Designing a minibinder for the small subunit of exodeoxyribonuclease 7

The target is the exodeoxyribonuclease 7 small subunit from Alphaproteobacteria.

Target sequence: MTTKAKPVESMNFEDALEELENIIRNLETGKTSLEQSIESYERGISLKTHCETKLREARMKIEKITVGPNGTLSTEPLDQ

Starting binder: MSEEERERRRRERREYIRRLKEIVAIFEGGEVSREKIREALRLLREIARTGIDSEEELEEAIDVAERLEKAIDRFLKEMERKIRRRYGRSQ

Co-folded model of the target and the binder:
Amino acid sequence: MTTKAKPVESMNFEDALEELENIIRNLETGKTSLEQSIESYERGISLKTHCETKLREARMKIEKITVGPNGTLSTEPLDQ
Amino acid sequence: MSEEERERRRRERREYIRRLKEIVAIFEGGEVSREKIREALRLLREIARTGIDSEEELEEAIDVAERLEKAIDRFLKEMERKIRRRYGRSQ
Repeated sequence: MTTKAKPVESMNFEDALEELENIIRNLETGKTSLEQSIESYERGISLKTHCETKLREARMKIEKITVGPNGTLSTEPLDQ
Repeated sequence: MSEEERERRRRERREYIRRLKEIVAIFEGGEVSREKIREALRLLREIARTGIDSEEELEEAIDVAERLEKAIDRFLKEMERKIRRRYGRSQ
């Protein structure tokens, strides 16, 4: 019971995207109540924003690679 | 790490970049799917994890990562529009 609905901020990109697609699929069936649609809208927007944040973070990891003093690129694992 | 292992990793990294560029081109052509997004993100992470040892490859990786971000952002905005369409029409 304690972890059925993950907080959006704790999700990785792939899980967040999967849930976002499931929300859209459910909305497209037309079988959700107005209240369910509102809840899905709010969570869907949060998931979309989270996906954008995770994508930007991944891009920034690439941009943080720097060239070392001897012309050798310095690449270190950012999240060990 | 031996020179042979270093060269093999370099070949793998170049392959990851090539494959990522192919997926991004497909996305820019309008065909975006969750499965391809997952593959693209995996490739991007592998590129970062293996390291980049040339300035040319770094610039290439940054460019493709920016193009990927823009394509996925458009896809996410389309999904948001679908959500709003269902919500707005039920009013």

Every structure and binding outcome here comes from a computed prediction of the interface, not from measurement.

1. Arg84, in the binder's third helix, hydrogen-bonds to and rests against target Tyr41. Does R84E bring about stronger predicted binding than the starting design? No, binding is about the same, and the starting design remains the current lead. Glu84 still lies against the ring, so the lost hydrogen bond seems dispensable.

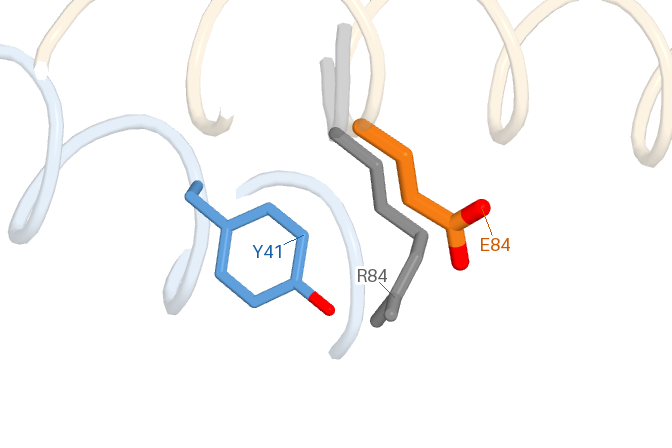
R84E beside target Tyr41, with the old side chain gray, the new one orange and target residues blue. The close-ups each come from a single predicted structure, whose polar contacts are dashed; only those that persist from model to model count as bonds in the text.

2. In the same helix, Glu66 touches target Arg59 but sits near Glu63, and Asp73 is near target Glu52. What happens to predicted affinity when E66R and D73N are introduced? It rises sharply, and this variant becomes the lead. Arg66 forms a salt bridge with Glu63, while neutral Asn73 only grazes the target. Removing two acid-to-acid repulsions probably helps, though each change's share is unknown.

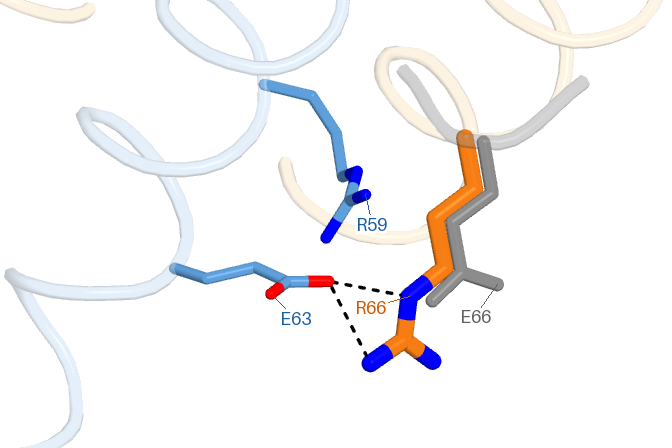
E66R with target Arg59 and Glu63.

3. Binder Ile37, in the second helix, contacts target Phe13 and Leu17. In the third, Ala61 grazes target Ile62, Glu69 pairs with Arg59, and both Glu69 and Ile72 touch Leu55. Do I37S, A61L, E69L and I72V impair modelled binding? Yes, binding is impaired. The binder docks differently, with Leu69 against target Lys48, Cys51 and Glu52 and the other three barely engaged. Losing hydrophobic bulk and a salt bridge together may unseat it.

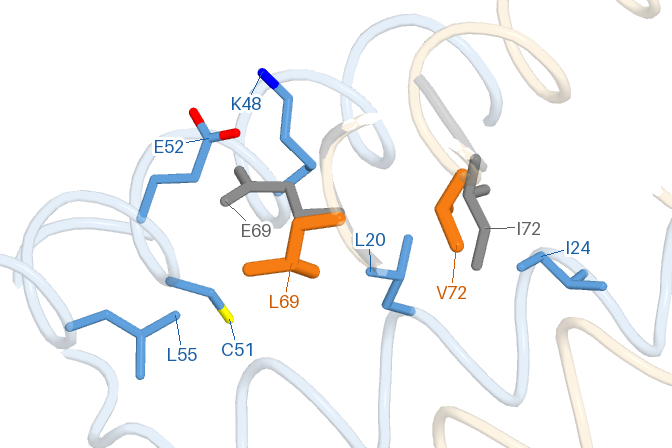
E69L and I72V, with the earlier binder laid onto the variant's pose, near target Leu20, Ile24, Lys48, Cys51, Glu52 and Leu55.

4. Arg45, in the binder's second helix, forms a salt bridge with target Glu14. What happens to predicted binding in the R45V variant? It goes down. Short, uncharged valine merely brushes target Leu78, so the missing ion pair is the likely cause.

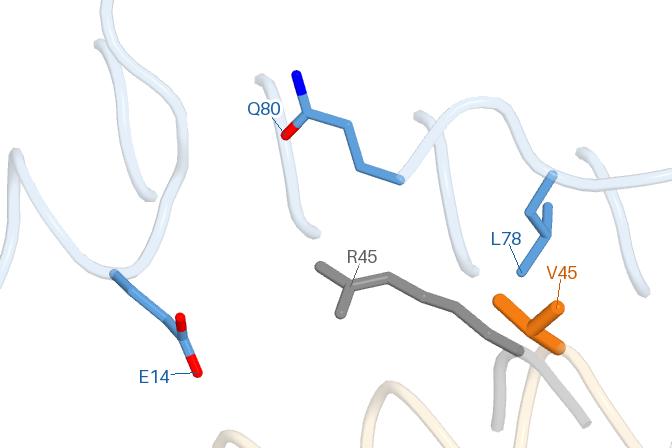
R45V with target Glu14, Leu78 and Gln80.

5. Binder Arg45 and Arg66 pair with target Glu14 and Glu63, Ile72 touches Leu55, and Tyr87, near the binder's end, contacts Ile38 and Tyr41. Is the effect of R45K, R66E, I72V and Y87F on predicted affinity positive, negative or null? Negative. Val72 and Phe87 keep their partners, but Lys45 makes no lasting contact and Glu66 again faces Glu63. The lost salt bridges are the likeliest explanation.

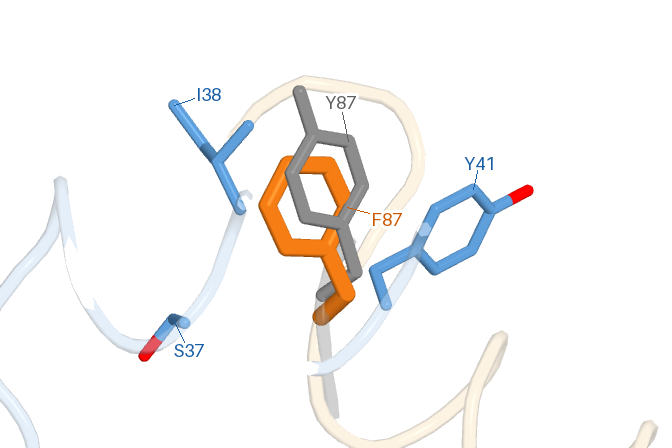
Y87F with target Ser37, Ile38 and Tyr41.

6. Binder Ala48 grazes target Ile62, and Ser54, in a loop, grazes Leu73. The binder's own Ile62 contacts target Glu63, and Glu69 pairs with Arg59. Do A48L, S54R, I62T and E69S strengthen predicted binding over the current lead? No, it weakens greatly. Leu48 gains contact with target Ile62, but Arg54 and Thr62 do little, and Ser69 keeps only Leu55. Binder Leu44 and Ala65 also lose contacts, suggesting that this region loosens.

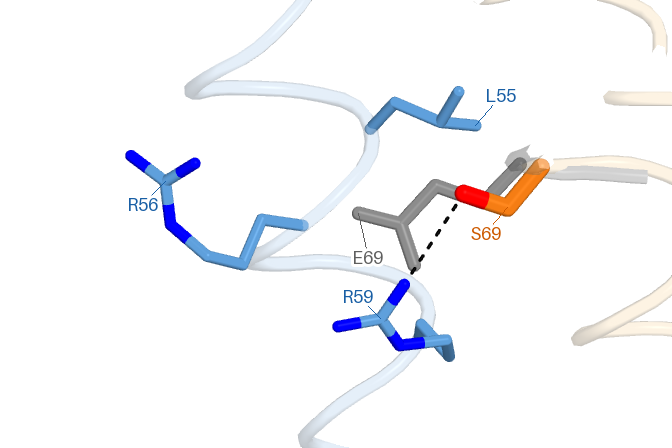
E69S with target Leu55, Arg56 and Arg59.

7. Along the third helix, Ile62 touches target Glu63, Ala65 lies against target Arg59 and Ile62, Glu80 pairs with Lys48, and Lys82 rests on Ile24. What happens to computed affinity with I62L, A65R, E80D and K82E? It falls steeply. The model cannot place the binder reliably, so there are no contacts to interpret. Crowding and repulsion between binder Arg65 and target Arg59 are one possibility.

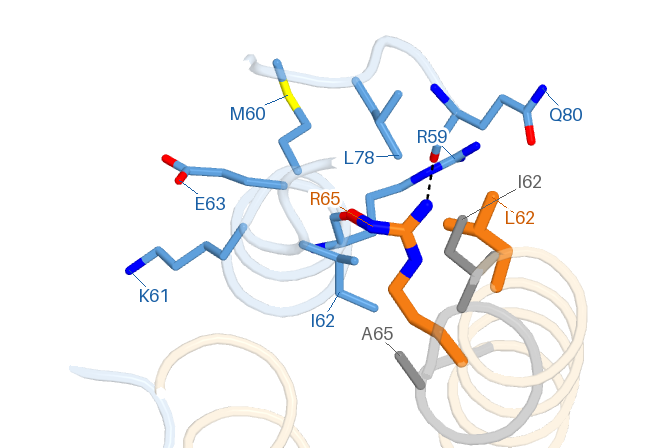
A65R and I62L near target Arg59, Met60, Lys61, Ile62 and Glu63.

8. Leu44, in the second helix, contacts target Ala58 and Ile62, while binder Ile62 touches Glu63. Do L44V and I62N impair predicted binding? Yes, it suffers. Val44 keeps both partners, but Asn62 hardly reaches the target, and binder Arg66 loses its bridge to Glu63. The smaller side chains may support this region less well.

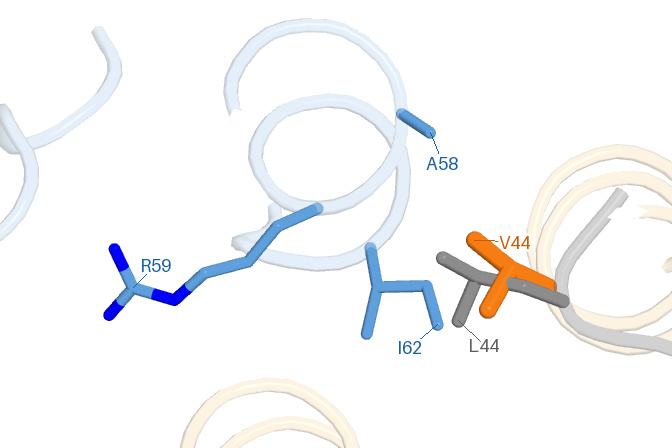
L44V with target Ala58, Arg59 and Ile62.

9. Two second-helix isoleucines meet hydrophobic surface: Ile37 at target Phe13 and Leu17, and Ile47 at target Ile62. What happens to predicted binding in the I37F, I47F variant? It drops a long way, and no dependable binding arrangement emerges. One or both rings may be too bulky for these sites.

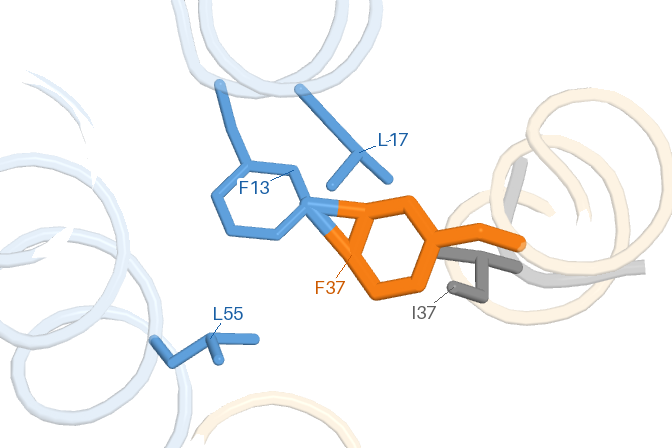
I37F with target Phe13, Leu17 and Leu55.

10. Binder Ile62 lies against target Glu63. Is the effect of I62F on modelled affinity positive, negative or null? Negative. Phe62 touches both Glu63 and target Ile62, so lost contact is not the explanation. A large nonpolar ring may be a poor neighbor for the acid.

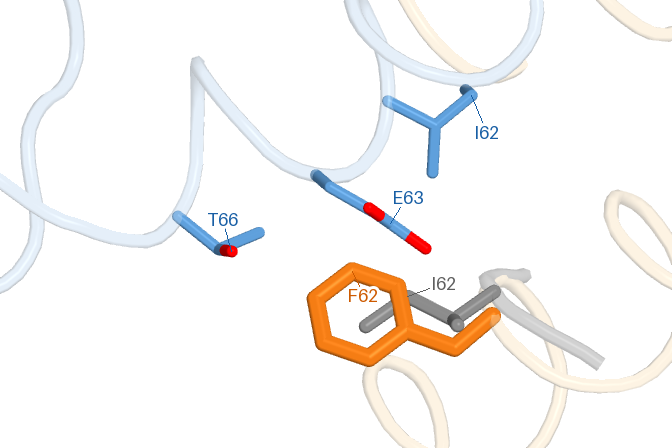
I62F with target Ile62, Glu63 and Thr66.

11. Asp53, in a binder loop, grazes target Leu73, while Glu69 contacts Leu55 and pairs with Arg59. Do D53L and E69V bring about stronger predicted binding? No, it is much weaker. The binder shifts, leaving Leu53 without a steady partner and Val69 against target Lys48 and Glu52. The earlier variant carrying E69L also shifted, hinting that Glu69 helps hold the helix in register.

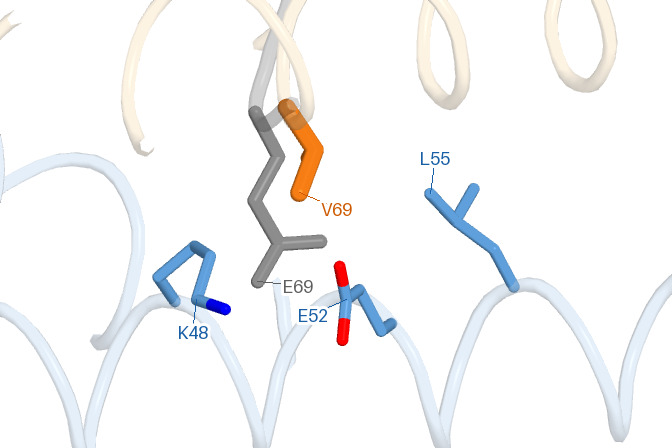
E69V, with the earlier binder laid onto the variant's pose, near target Lys48, Glu52 and Leu55.

12. Binder Arg34, in the second helix, lies across target Leu17 and Glu18 and pairs with Glu21. Arg66 and Glu80 pair with target Glu63 and Lys48, and Lys82 touches Ile24. What happens to predicted affinity with R34K, R66F, E80K and K82Y? It falls sharply, and the binder's placement becomes uncertain. Plausibly, Phe66 forfeits a salt bridge and Lys80 turns attraction into repulsion, but no change is isolated.

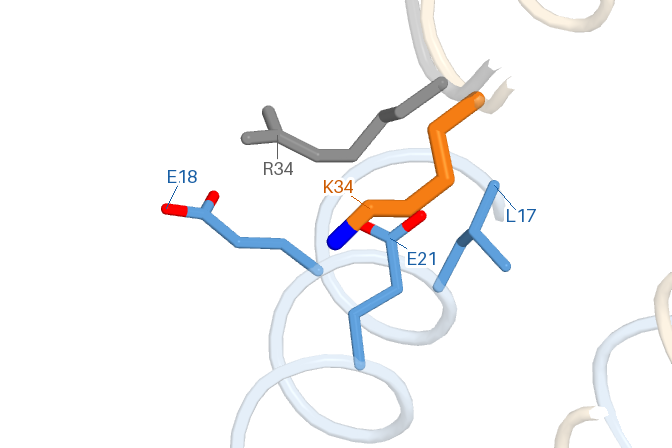
R34K, with the variant laid onto the earlier design's pose, near target Leu17, Glu18 and Glu21.

13. Leu76, in the third helix, nestles against target Lys48, Cys51 and Glu52. Does L76F impair computed binding? Yes, severely. The ring additionally reaches target Phe13 and Leu20, but binder Met79, Arg84 and Arg86 lose contacts, and Arg66 comes near like-charged Arg59. The extra bulk probably pushes the helix out of its fit.

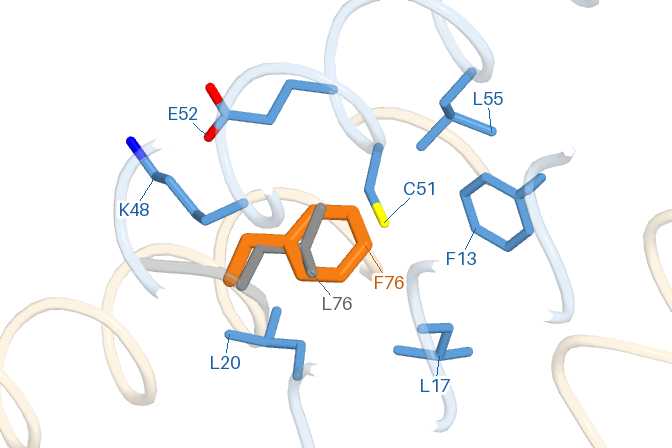
L76F among target Phe13, Leu17, Leu20, Lys48, Cys51, Glu52 and Leu55.

14. Binder Ile62 touches target Glu63, Ile72 touches Leu55, and Arg84 and Tyr87 both contact Tyr41. What happens to predicted binding in the I62R, I72V, R84D, Y87L variant? It stays about level, and the lead is unchanged. Arg62 pairs with Glu63 and hydrogen-bonds to the target backbone, while Asp84 barely reaches Tyr41 and Leu87 loses target Ile38. Gains and losses may cancel.

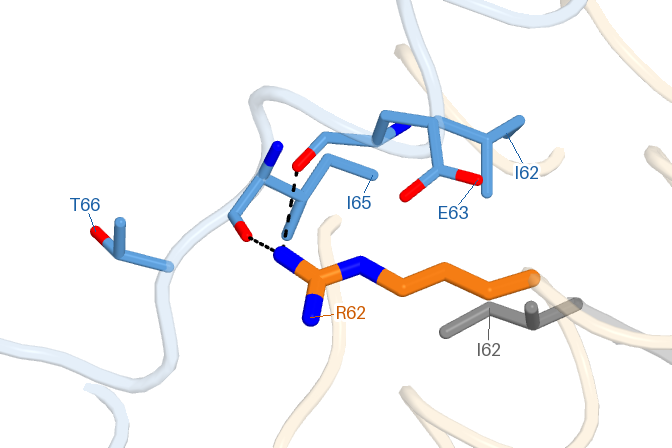
I62R with target Ile62, Glu63, Ile65 and Thr66.

15. Ala61, in the third helix, only grazes target Ile62. Is the effect of A61E on predicted affinity positive, negative or null? Strongly negative. Glu61 just brushes target Ile62 and Thr66, and these contacts do not explain so large a loss.

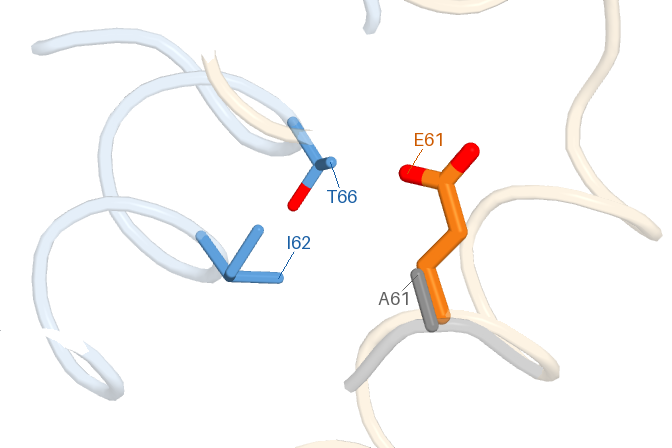
A61E with target Ile62 and Thr66.

16. Binder Ile62 offers target Glu63 only a nonpolar contact. Does I62R alone bring about stronger predicted binding than the current lead? Yes, and this variant takes over as lead. Arg62 forms a salt bridge with Glu63 and hydrogen-bonds to the backbone of target Glu63 and Ile65. These bonds apparently outweigh the new proximity of binder Arg66 to target Arg59. The other changes in variant 14 seem, together, to have masked this benefit.

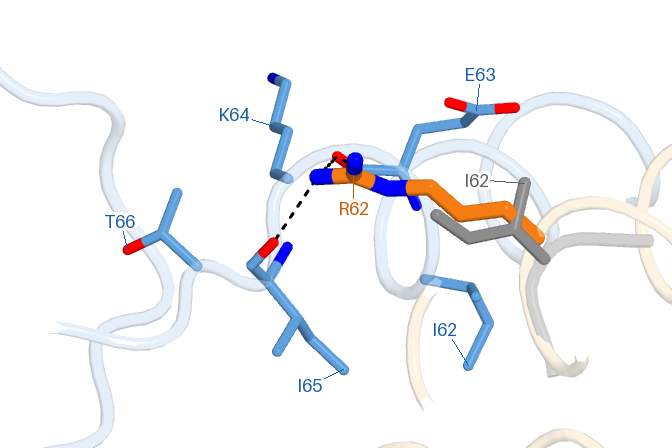
I62R with target Ile62, Glu63, Lys64, Ile65 and Thr66.

17. Binder Asn73 lightly touches target Glu52 and Leu55. What happens to modelled affinity when N73H is introduced? It falls. His73 gains a hydrogen bond to Glu52, so the contacts leave the decline unexplained; an added bond need not improve a design.

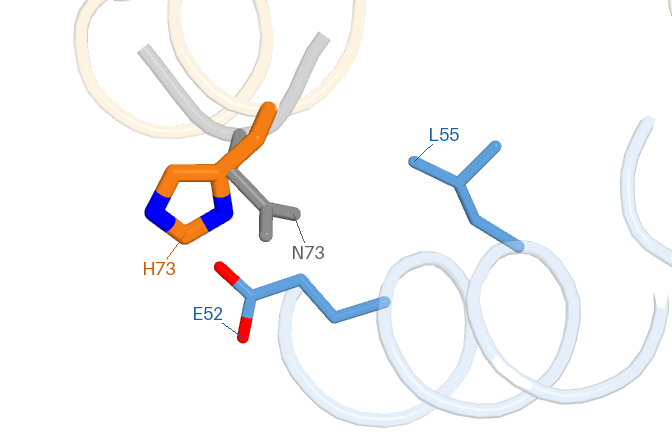
N73H with target Glu52 and Leu55.

18. Lys82, late in the third helix, rests on target Ile24. Does K82R impair predicted binding? No, binding is left about the same, and the change is not adopted. Arg82 keeps Ile24 and pairs with target Glu28, a bridge that may be too exposed to solvent to add much.

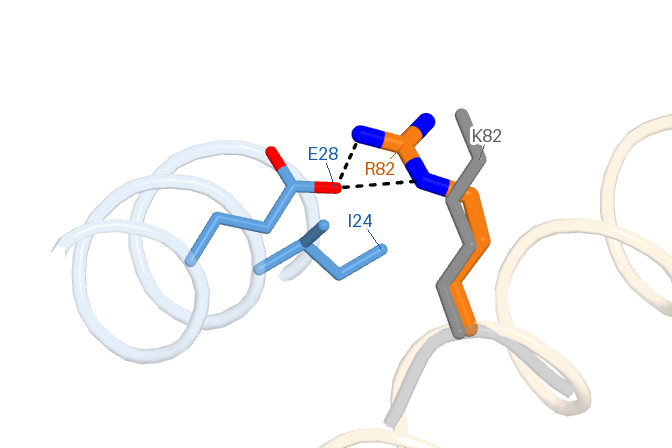
K82R with target Ile24 and Glu28.

19. Binder Ser54 and Lys77 graze target Val67 and Lys48 respectively, Lys82 touches Ile24, and Ile83 contacts Ile24, Tyr41 and Gly44. What happens to predicted binding in the S54N, K77D, K82R, I83L variant? It goes up, making this the lead. Asp77 pairs with Lys48, although it is near target Glu52, and Leu83 additionally reaches Leu20. Arg82 pairs with Glu28, and Asn54 remains marginal. Since K82R alone made little difference, Asp77 and Leu83 are plausible contributors, but neither is tested separately.

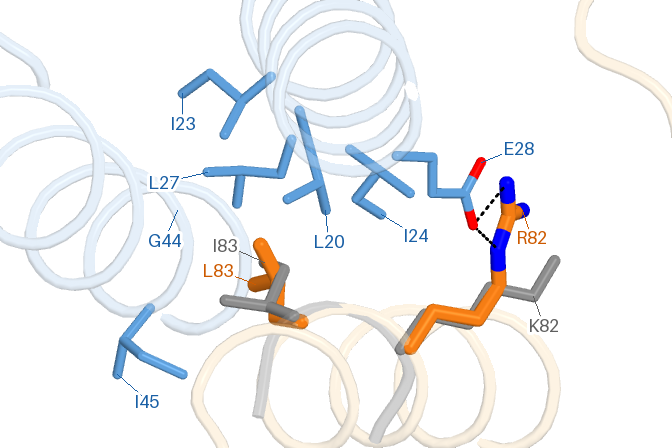
I83L and K82R near target Leu20, Ile23, Ile24, Leu27, Glu28, Gly44 and Ile45.

Variant 19 is the best design overall, predicted to bind far better than the starting design, with a confidently modelled interface. It carries S54N, I62R, E66R, D73N, K77D, K82R and I83L.

Final binder: MSEEERERRRRERREYIRRLKEIVAIFEGGEVSREKIREALRLLREIARTGIDNEEELEEARDVARRLEKAINRFLDEMERRLRRRYGRSQ

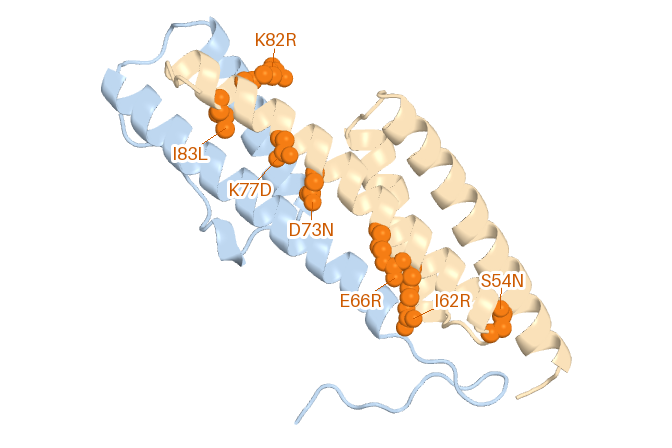
The final complex, with the target pale blue, the binder pale orange and side chains that differ from the start shown as orange spheres.

The predictions favor a binder that covers this target's hydrophobic surface with aliphatic side chains of moderate size. Binder Ile37 and Leu41 cover target Phe13, Leu44 and Ile47 meet target Ile62, Ile72 meets Leu55, Leu76 sits at Cys51, and Met79 and Leu83 cover Leu20 and Ile24.

Around that core, they favor matched charges. Binder arginines at 62 and 66 answer target Glu63, and those at 34 and 45 suit Glu21 and Glu14. Glu69 pairs with target Arg59, and acids at 77 and 80 pair with Lys48. At binder position 73, neutral asparagine is favored, while positions 82 and 84 tolerate some substitution.

The predictions disfavor phenylalanine at binder positions 62 and 76, glutamate at 61, histidine at 73 and valine at 45. On the weaker evidence of combined changes, they also argue against enlarging both 37 and 47, replacing Glu69, or setting an acid at 66 opposite target Glu63.